Scientist: The target is ribosomal RNA large subunit methyltransferase H from Campylobacter fetus subsp. fetus.

Target sequence: MQILVHCIQKKDDDFDNIKEYIKMSSKWADIKDINKFNSQIAKAQSASKEQAHKAYDLAYEHCLNGYCIGLDEKGYHLDSVEFADLLKNSSQISFFIGGAYGLSPQFKTKMNRLISLSKMTLAHKIAKLMLFEQIFRGLCINANHPYHK

Starting nanobody: EVKLVESGGGLVQPGGSLRLSCAASGRTSSINFMGWYRQTPGKQRDLVAGIWPEGVAFYGDSVKGRFTISRDNTKNTVYLQMNSLKPEDTAVYYCAATVYDVVRGKVTTYWGQGTQVTVSS

Predicted starting complex, target first:
């Protein structure tokens, strides 16, 4: 199966652990870490929420592949077993993380699911790291691997 | 294929209420997002409200606090309760549903025929 994780951020903003989760997951899934950030996004984020949302939508316009899942603070709160079940919906899954202003309302309507990883507000990089850990954990659950207790 | 049938539109006085319904038929087990858009002549369709199967809801800024979206997953039906209606709410209201096609690996949006809502004294 293939899992695409899209994030509005610079590539060099990642925690080192993300590469490790991708490697550990590789026996079950080909995981791509896709980062979108350029001067247009930077300018739009400085200008307004509406401009930022337009820039994110443009960056993602050709990324709607497979089963699409958006991360949103008001999304459905999953436990790890529910998250693992979510990974069973397709052989190709695309996750979307917005920039500083989140995903636009219009982009969210194209998602098969809107999920939240925590009731807490999380820093962007923390949310991304947590997503990769939960993907690895979910793959382990689905394979009956003893990582999840 | 999914077919959407809207009902509940009509003429109402300002401050009044209407309830829209949209029933989906066909390959409904693959429906995820359901929502309502509205359109006035010469303008594009605007997202009014939307709901995912687990009950996560979205509302446009102009309708927050006045409109309530709900969903019956067993009937594949979405409802829009519209309260405190204003002349500005006058539009054709379209139901939309998104379906994930596992074979094609793509999301497709299906639209209803539209139902007229007119808020006038």
């Amino acid at each position: 199966m293939q899992i695409l994780v899209h994030c509005i951020q610079k590539k060099d903003d990642d925690f080192d652990n993300i590469k490790e989760y991708i490697k550990m997951s590789s026996k079950w899934a080909d995981i791509k870490d896709i980062n979108k950030f350029n001067s247009q996004i930077a300018k739009a984020q400085s200008a307004s929420k509406e401009q930022a949302h337009k820039a994110y939508d443009l960056a993602y316009e050709h990324c709607l592949n497979g089963y699409c899942i958006g991360l949103d603070e008001k999304g459905y709160h999953l436990d790890s077993v529910e998250f693992a079940d979510l990974l069973k919906n397709s052989s190709q899954i695309s996750f979307f993380i917005g920039g500083a202003y989140g995903l636009s309302p219009q982009f969210k309507t194209k998602m098969n699911r809107l999920i939240s990883l925590s009731k807490m507000t999380l820093a962007h990089k923390i949310a991304k790291l947590m997503l990769f850990e939960q993907i690895f954990r979910g793959l382990c659950i689905n394979a009956n691997h003893p990582y999840h207790k | 294929e999914v077919k959407l049938v809207e009902s509940g539109g009509g003429l109402v006085q300002p401050g009044g209420s209407l309830r829209l319904s949209c029933a989906a038929s066909g390959r409904t087990s693959s429906i995820n997002f359901m929502g309502w858009y509205r359109q006035t002549p010469g303008k594009q369709r605007d997202l009014v409200a939307g709901i995912w199967p687990e009950g996560v809801a979205f509302y446009g800024d102009s309708v927050k606090g006045r409109f309530t979206i709900s969903r019956d997953n067993t009937k594949n039906t979405v409802y829009l309760q519209m309260n405190s209606l204003k002349p500005e709410d006058t539009a054709v209201y379209y139901c939309a549903a998104t379906v994930y096609d596992v074979v094609r690996g793509k999301v497709t949006t299906y639209w209803g025929q539209g139902t007229q809502v007119t808020v006038s004294s």

Colleague: All structures here are computed, and every verdict on binding comes from a predicted score for the interface, not a measurement.

Scientist: What does P53D do in the nanobody's CDR2?

Colleague: It comes out far behind the starting design in the prediction. P53 has no steady contact with the target, yet with aspartate there the binder cannot be placed reliably. Contacts don't explain this; perhaps proline's rigid ring shapes the loop for its neighbours. Proline stays.

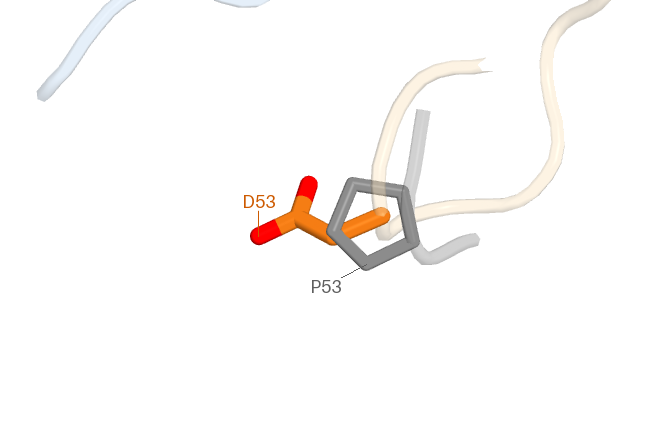
P53D, with the old binder overlaid on the new pose, the old side chain gray and the new orange; target residues, blue in close-ups, are too distant to appear here. Only one of the repeated predictions is pictured each time, with dashes for its possible hydrogen bonds; the description keeps to bonds found in a majority of the models.

Scientist: What about F33V/Y100N, in CDR1 and CDR3?

Colleague: That mutant is superior by the score and becomes the best design so far. F33 rested against target T109, whereas valine only grazes T109 and M111. Y100 lay against target G66, Y67 and N112, hydrogen bonding to S90 and the Y67 backbone. The shorter asparagine keeps the N112 contact and bonds to the target's K110 backbone.

Nearby, binder N32 gains a hydrogen bond to the target's M111 backbone, and binder V102 settles against target G66 and Y67, while binder G105 loses its backbone bond to G66. This comparison can't divide the credit between the substitutions.

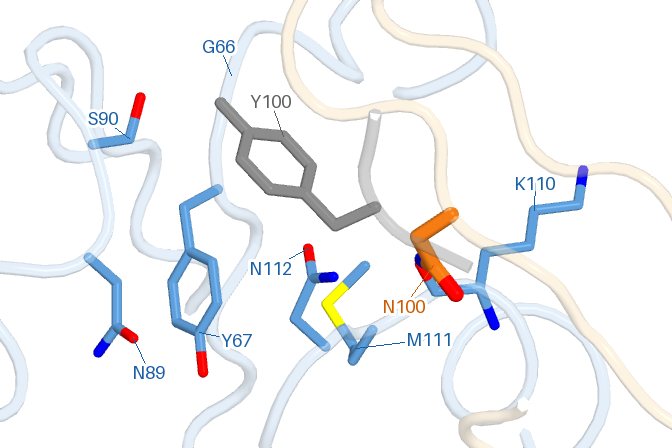
Y100N, with target residues including G66, Y67, S90, K110 and N112.

Scientist: How does G105M in CDR3 fare on that background?

Colleague: It is far inferior by the score, so glycine is kept. G105 just brushes target L64, and the methionine mutant has no dependable bound arrangement. A long, nonpolar side chain may be a poor match for this target loop.

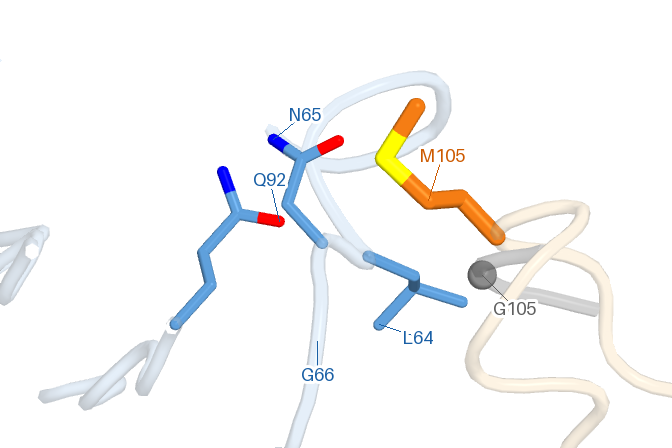
G105M beside target L64, N65, G66 and Q92.

Scientist: And F58Y/V102L, in CDR2 and CDR3?

Colleague: The pair is expected to reduce affinity sharply and is dropped. F58 lies against P105 and T109 on a target helix, and V102 against target G66 and Y67. After the change, the binder's placement is uncertain. The added hydroxyl or the longer leucine could upset a close fit, but neither is tested alone.

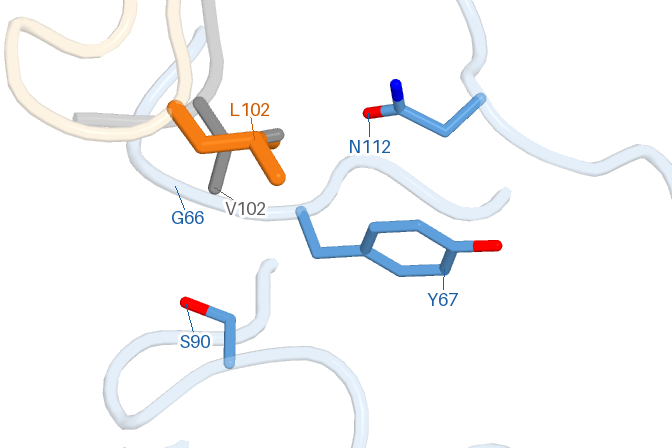
V102L with target G66, Y67, S90 and N112.

Scientist: Suppose N100Y puts the tyrosine back in CDR3.

Colleague: That comes out far behind in the prediction. N100 bonds to the target's K110 backbone and touches N112, while the tyrosine version yields no convincing complex. This isolates position 100: with valine at binder position 33, asparagine is much preferred, and it stays. The bulky ring did find a place alongside the original F33, so its fit may depend on its surroundings.

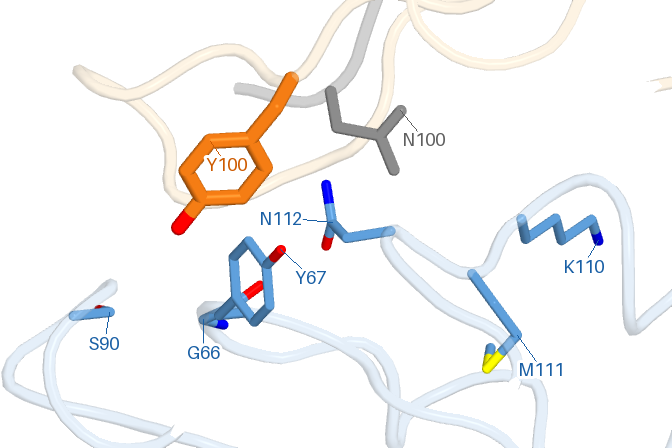
N100Y among target G66, Y67, S90, K110, M111 and N112.

Scientist: What about lysine there, N100K?

Colleague: It is about level by the score, and asparagine is retained. Lysine exchanges the hydrogen bond to the target's K110 backbone for one to the G66 backbone, and lies along target C68, K110 and N112. Binder Y37 also bonds to target Q106, binder F58 reaches target K108, and binder V102 makes a backbone bond with target G66. These additions bring no net gain, possibly because ordering a flexible, charged chain has a cost.

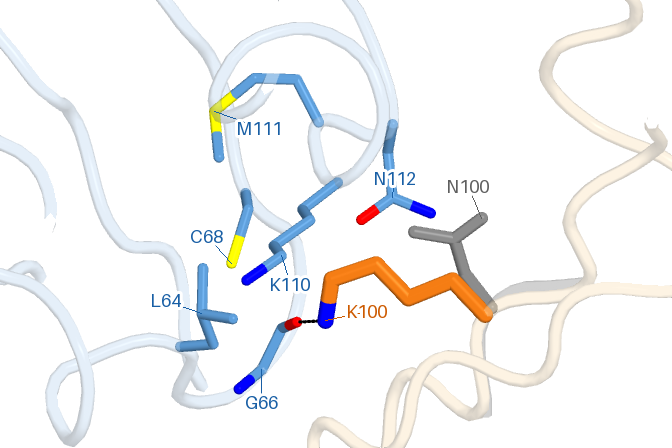
N100K with target residues including G66, C68, K110 and N112.

Scientist: What happens with E54W in CDR2?

Colleague: A large reduction in affinity is expected, so glutamate remains. E54 sits against target Y76 and R113 and forms a salt bridge with the arginine. With tryptophan, no trustworthy binding geometry emerges. Its large ring is probably a poor replacement for a slender polar partner to R113.

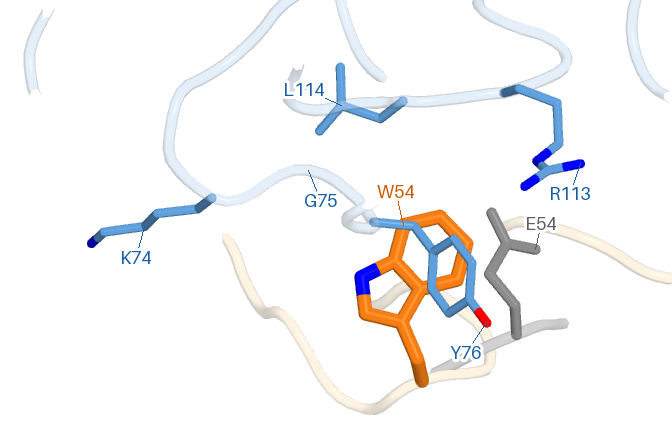
E54W near target K74, G75, Y76, R113 and L114.

Scientist: How does G105N in CDR3 compare?

Colleague: It comes out ahead in the prediction and is carried forward. Where glycine only skimmed target L64, asparagine rests against target N65 and hydrogen bonds to both N65 and the G66 backbone. An amide can donate and accept hydrogen bonds, which plausibly suits this loop in a way methionine could not.

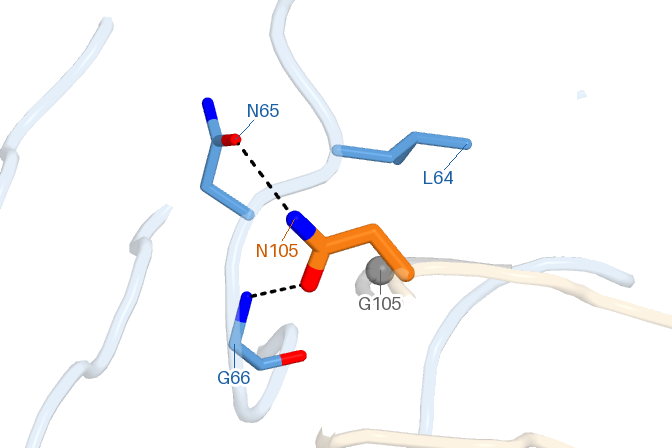
G105N beside target L64, N65 and G66.

Scientist: And N32V in CDR1?

Colleague: By the score it is far inferior to the best design so far, so N32 stays. Valine still touches target N112, but its side chain cannot make asparagine's hydrogen bond to the target's M111 backbone. In the binder's framework, D61 loses a salt bridge to target K49, and binder K64 approaches that same positive charge. These changes may together outweigh the new contacts, binder L47 with target Q106 and binder N100's hydrogen bond to target N112.

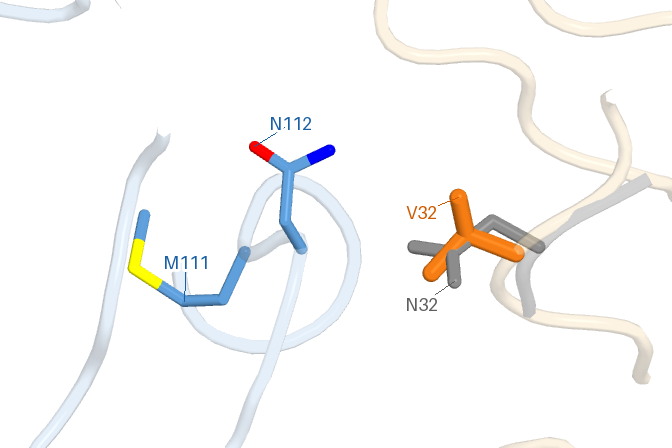
N32V with target M111 and N112.

Scientist: What does T98Y do, near the start of CDR3?

Colleague: It is expected to enhance affinity and joins the best design so far. Threonine hardly reaches target T109, whereas tyrosine makes proper contact with it. The binder's framework residue Y37 also gains a hydrogen bond to target Q106. The larger side chain seems to fill available space beside the target helix.

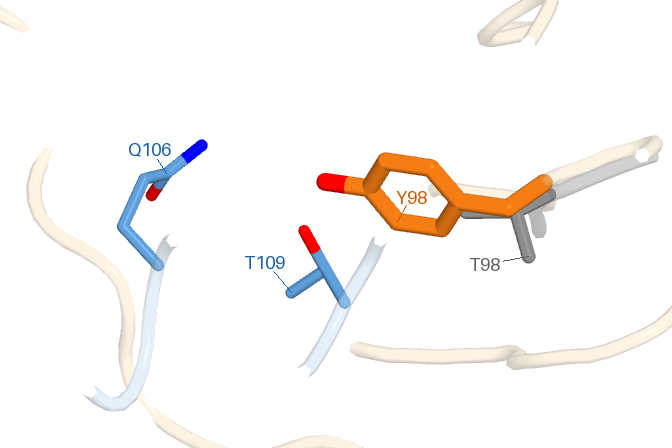
T98Y with target Q106 and T109.

Scientist: Take F58D/N105G, in CDR2 and CDR3.

Colleague: That mutant comes out behind in the prediction and is set aside. Aspartate forms a salt bridge with target K108 but gives up the phenyl ring's contact with P105, K108 and T109. Glycine surrenders the hydrogen bonds to target N65 and G66, and binder Y37 loses its bond to target Q106. Glycine already ranked below asparagine here, so aspartate's own effect is unclear; its salt bridge doesn't rescue the pair.

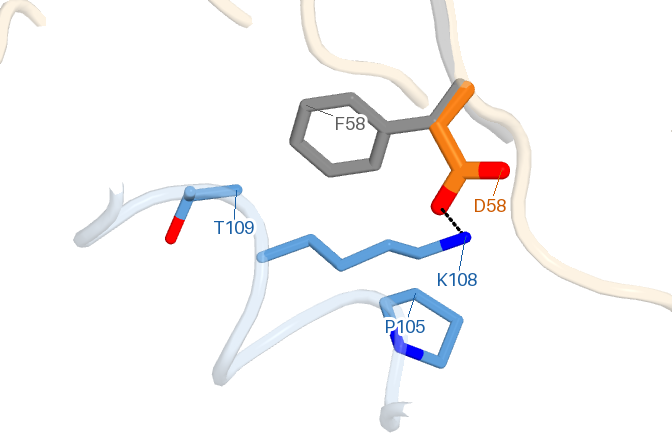
F58D with target P105, K108 and T109.

Scientist: What about W52T in CDR2?

Colleague: It is superior by the score and is adopted. Tryptophan lay against target K108, R113 and L114 and bonded to the M111 backbone. Threonine keeps only L114, which binder F58 now reaches too. The contacts don't readily explain a gain, though removing bulk may let the neighbouring phenylalanine sit more snugly.

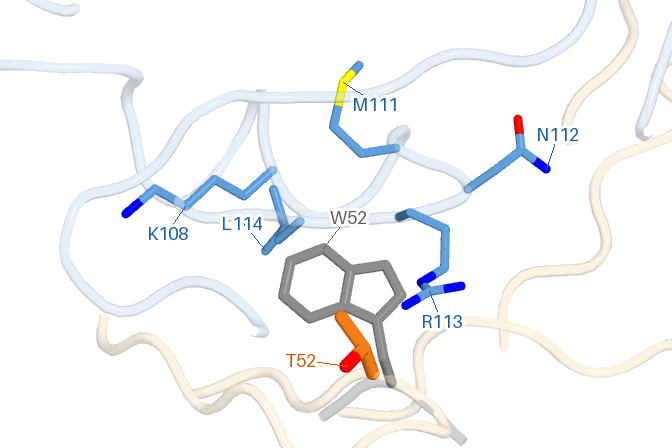
W52T among target K108, M111, N112, R113 and L114.

Scientist: And tyrosines in both CDR2 and CDR3, E54Y/V102Y?

Colleague: They come out far behind in the prediction, and neither is kept. E54 paired with target R113, and V102 fitted against target G66 and Y67. The mutant's position on the target is too uncertain to read new contacts from. Either ring might be too large for its site.

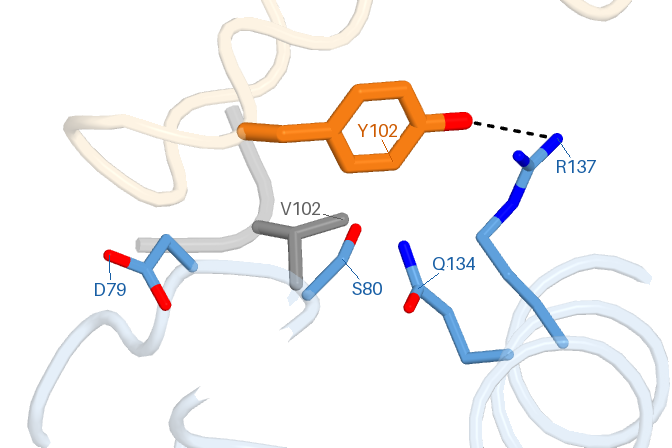
V102Y, with the old binder overlaid on the new pose and target D79, S80, Q134 and R137 drawn.

Scientist: How does V33K in CDR1 do?

Colleague: It is expected to reduce affinity greatly, so valine stays. V33 now rests on target T109, and the lysine mutant finds no well-defined bound position. Both phenylalanine and valine have been accommodated here, suggesting a nonpolar site. A positive charge may be unwelcome near target K108 and K110.

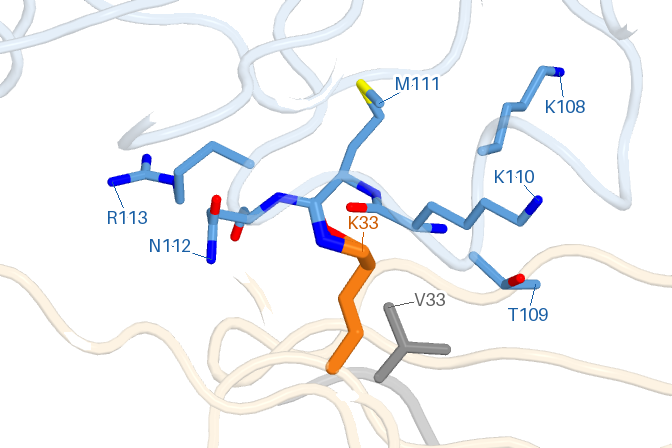
V33K with the target stretch from K108 to R113.

Scientist: What of N100R/V102I, both in CDR3?

Colleague: The pair is inferior by the score and isn't taken forward. Arginine keeps the bond to the target's K110 backbone and adds bonds to the L64 and G66 backbones, but loses the N112 contact. Isoleucine touches target G66 and Y67, as valine did. Binder D61 also moves against target E50, bringing negative charges together. That repulsion could contribute, but neither substitution can be singled out.

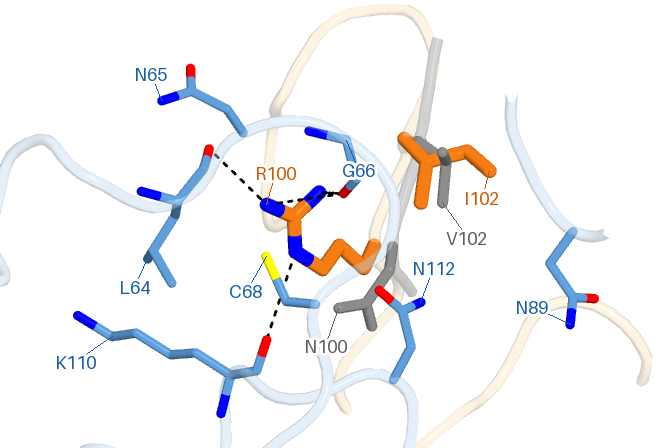
N100R/V102I with target residues including L64, G66, K110 and N112.

Scientist: And N100L on its own?

Colleague: Predicted affinity is essentially unchanged, so asparagine remains. Leucine keeps the contact with target N112 without bonding to the K110 backbone, and binder N32 loses its bond to the target's M111 backbone. Binder K64 also nears the like charges of target K49 and K74. Apparently neither hydrogen bond is indispensable, which cautions against blaming the N32V result on one lost bond.

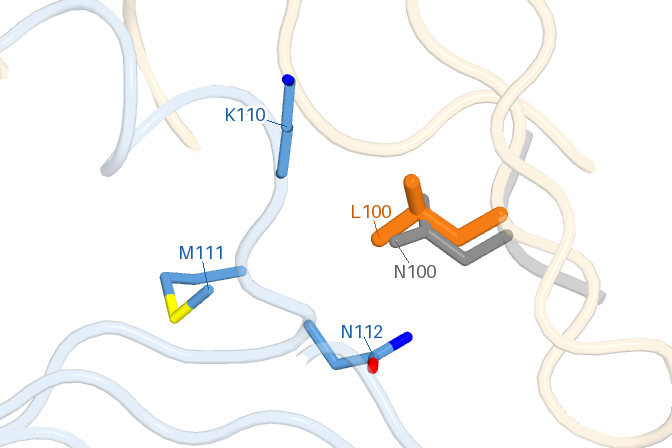
N100L beside target K110, M111 and N112.

Scientist: What does E54Q do in CDR2?

Colleague: It roughly ties in the prediction, and glutamate is kept. Glutamine lies against the same target residues, Y76 and R113, with a hydrogen bond to the arginine replacing the salt bridge. Considered alongside tryptophan, this suggests that shape and polarity matter more here than negative charge.

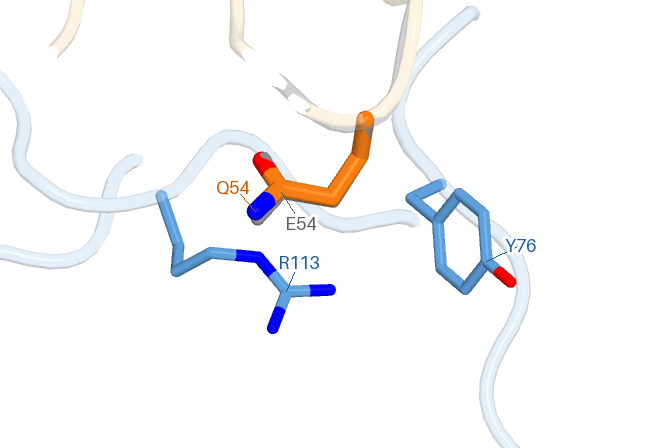
E54Q with target Y76 and R113.

Scientist: How about N105I in CDR3?

Colleague: It is far inferior by the score, so N105 stays. The hydrogen bonds to target N65 and G66 disappear, and isoleucine makes only glancing contact with target L64, N65, G66 and Q92. Binder N32 and N100 bond to target N112, with N32 releasing the target's M111 backbone. As with methionine, nonpolar bulk seems ill suited to a loop offering polar partners.

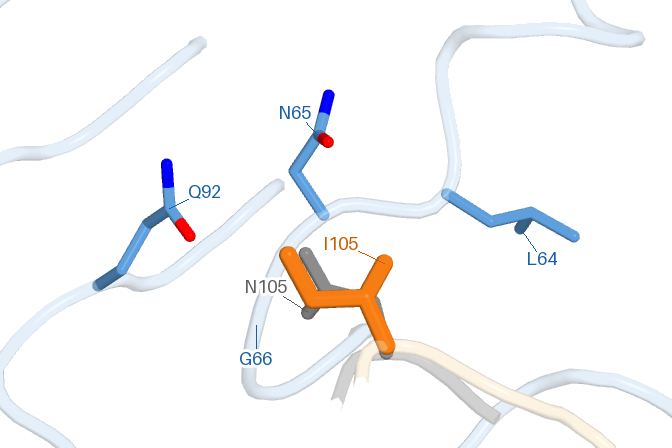
N105I near target L64, N65, G66 and Q92.

Scientist: And N100H, in the same binder loop?

Colleague: It comes out behind in the prediction, leaving asparagine in place. Histidine touches target C68 and N112 and bonds to N112 and the G66 backbone. The bond to the target's K110 backbone goes, as does binder N32's bond to target M111. Leucine lost both without penalty, so those losses alone don't explain it; the rigid ring may fit less comfortably.

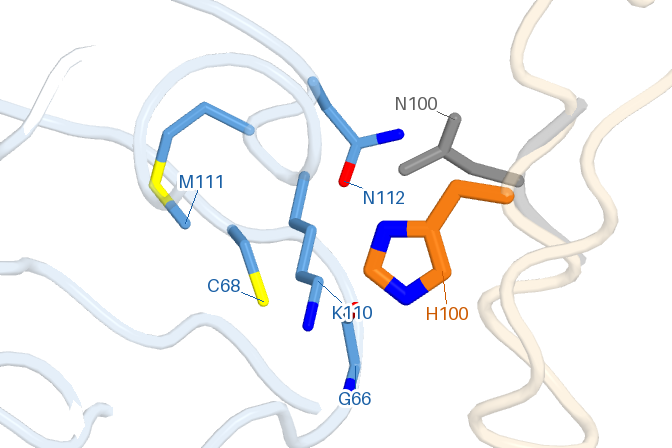
N100H among target G66, C68, K110, M111 and N112.

Scientist: Which design is best overall?

Colleague: The one carrying F33V/W52T/T98Y/Y100N/G105N. It comes out far ahead of the start in the prediction, with a confidently modelled interface.

Its sequence: EVKLVESGGGLVQPGGSLRLSCAASGRTSSINVMGWYRQTPGKQRDLVAGITPEGVAFYGDSVKGRFTISRDNTKNTVYLQMNSLKPEDTAVYYCAAYVNDVVRNKVTTYWGQGTQVTVSS

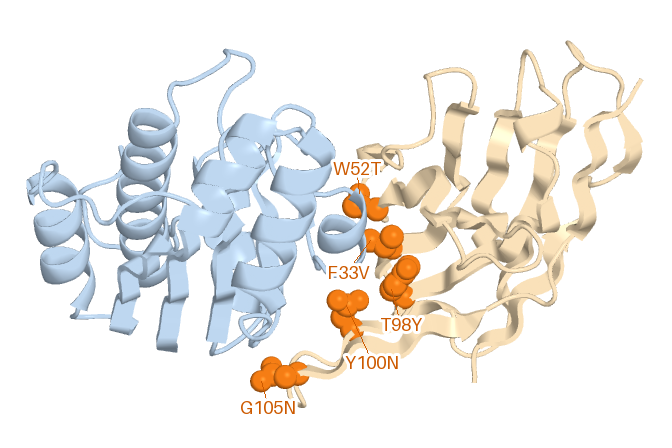
The whole final complex, with the target pale blue, the binder pale orange and side chains that differ from the start as orange spheres.

Scientist: So what does this target want from a binder?

Colleague: The predictions favor nonpolar and aromatic cover for the target helix around P105 and T109, supplied by binder V33, L47, F58 and Y98, with Y37 bonding to target Q106. Beside target L114, they prefer a small threonine to tryptophan at binder position 52, alongside V56 and F58. Position 54 suits glutamate or glutamine, facing target Y76 and R113.

Along the target's loops they favor short amides: binder N105 at target N65 and G66, and binder N32 at target M111 and N112. Binder position 100 accepts asparagine, lysine or leucine, all touching target N112. Valine at binder position 102 covers target G66 and Y67, though its alternatives appear only in double mutants.

The predictions argue against rings at binder position 100, tryptophan at 54, nonpolar bulk at 105, valine at 32, lysine at 33 and aspartate in place of P53. They appear to reward a side chain's fit to its site more than extra contacts alone.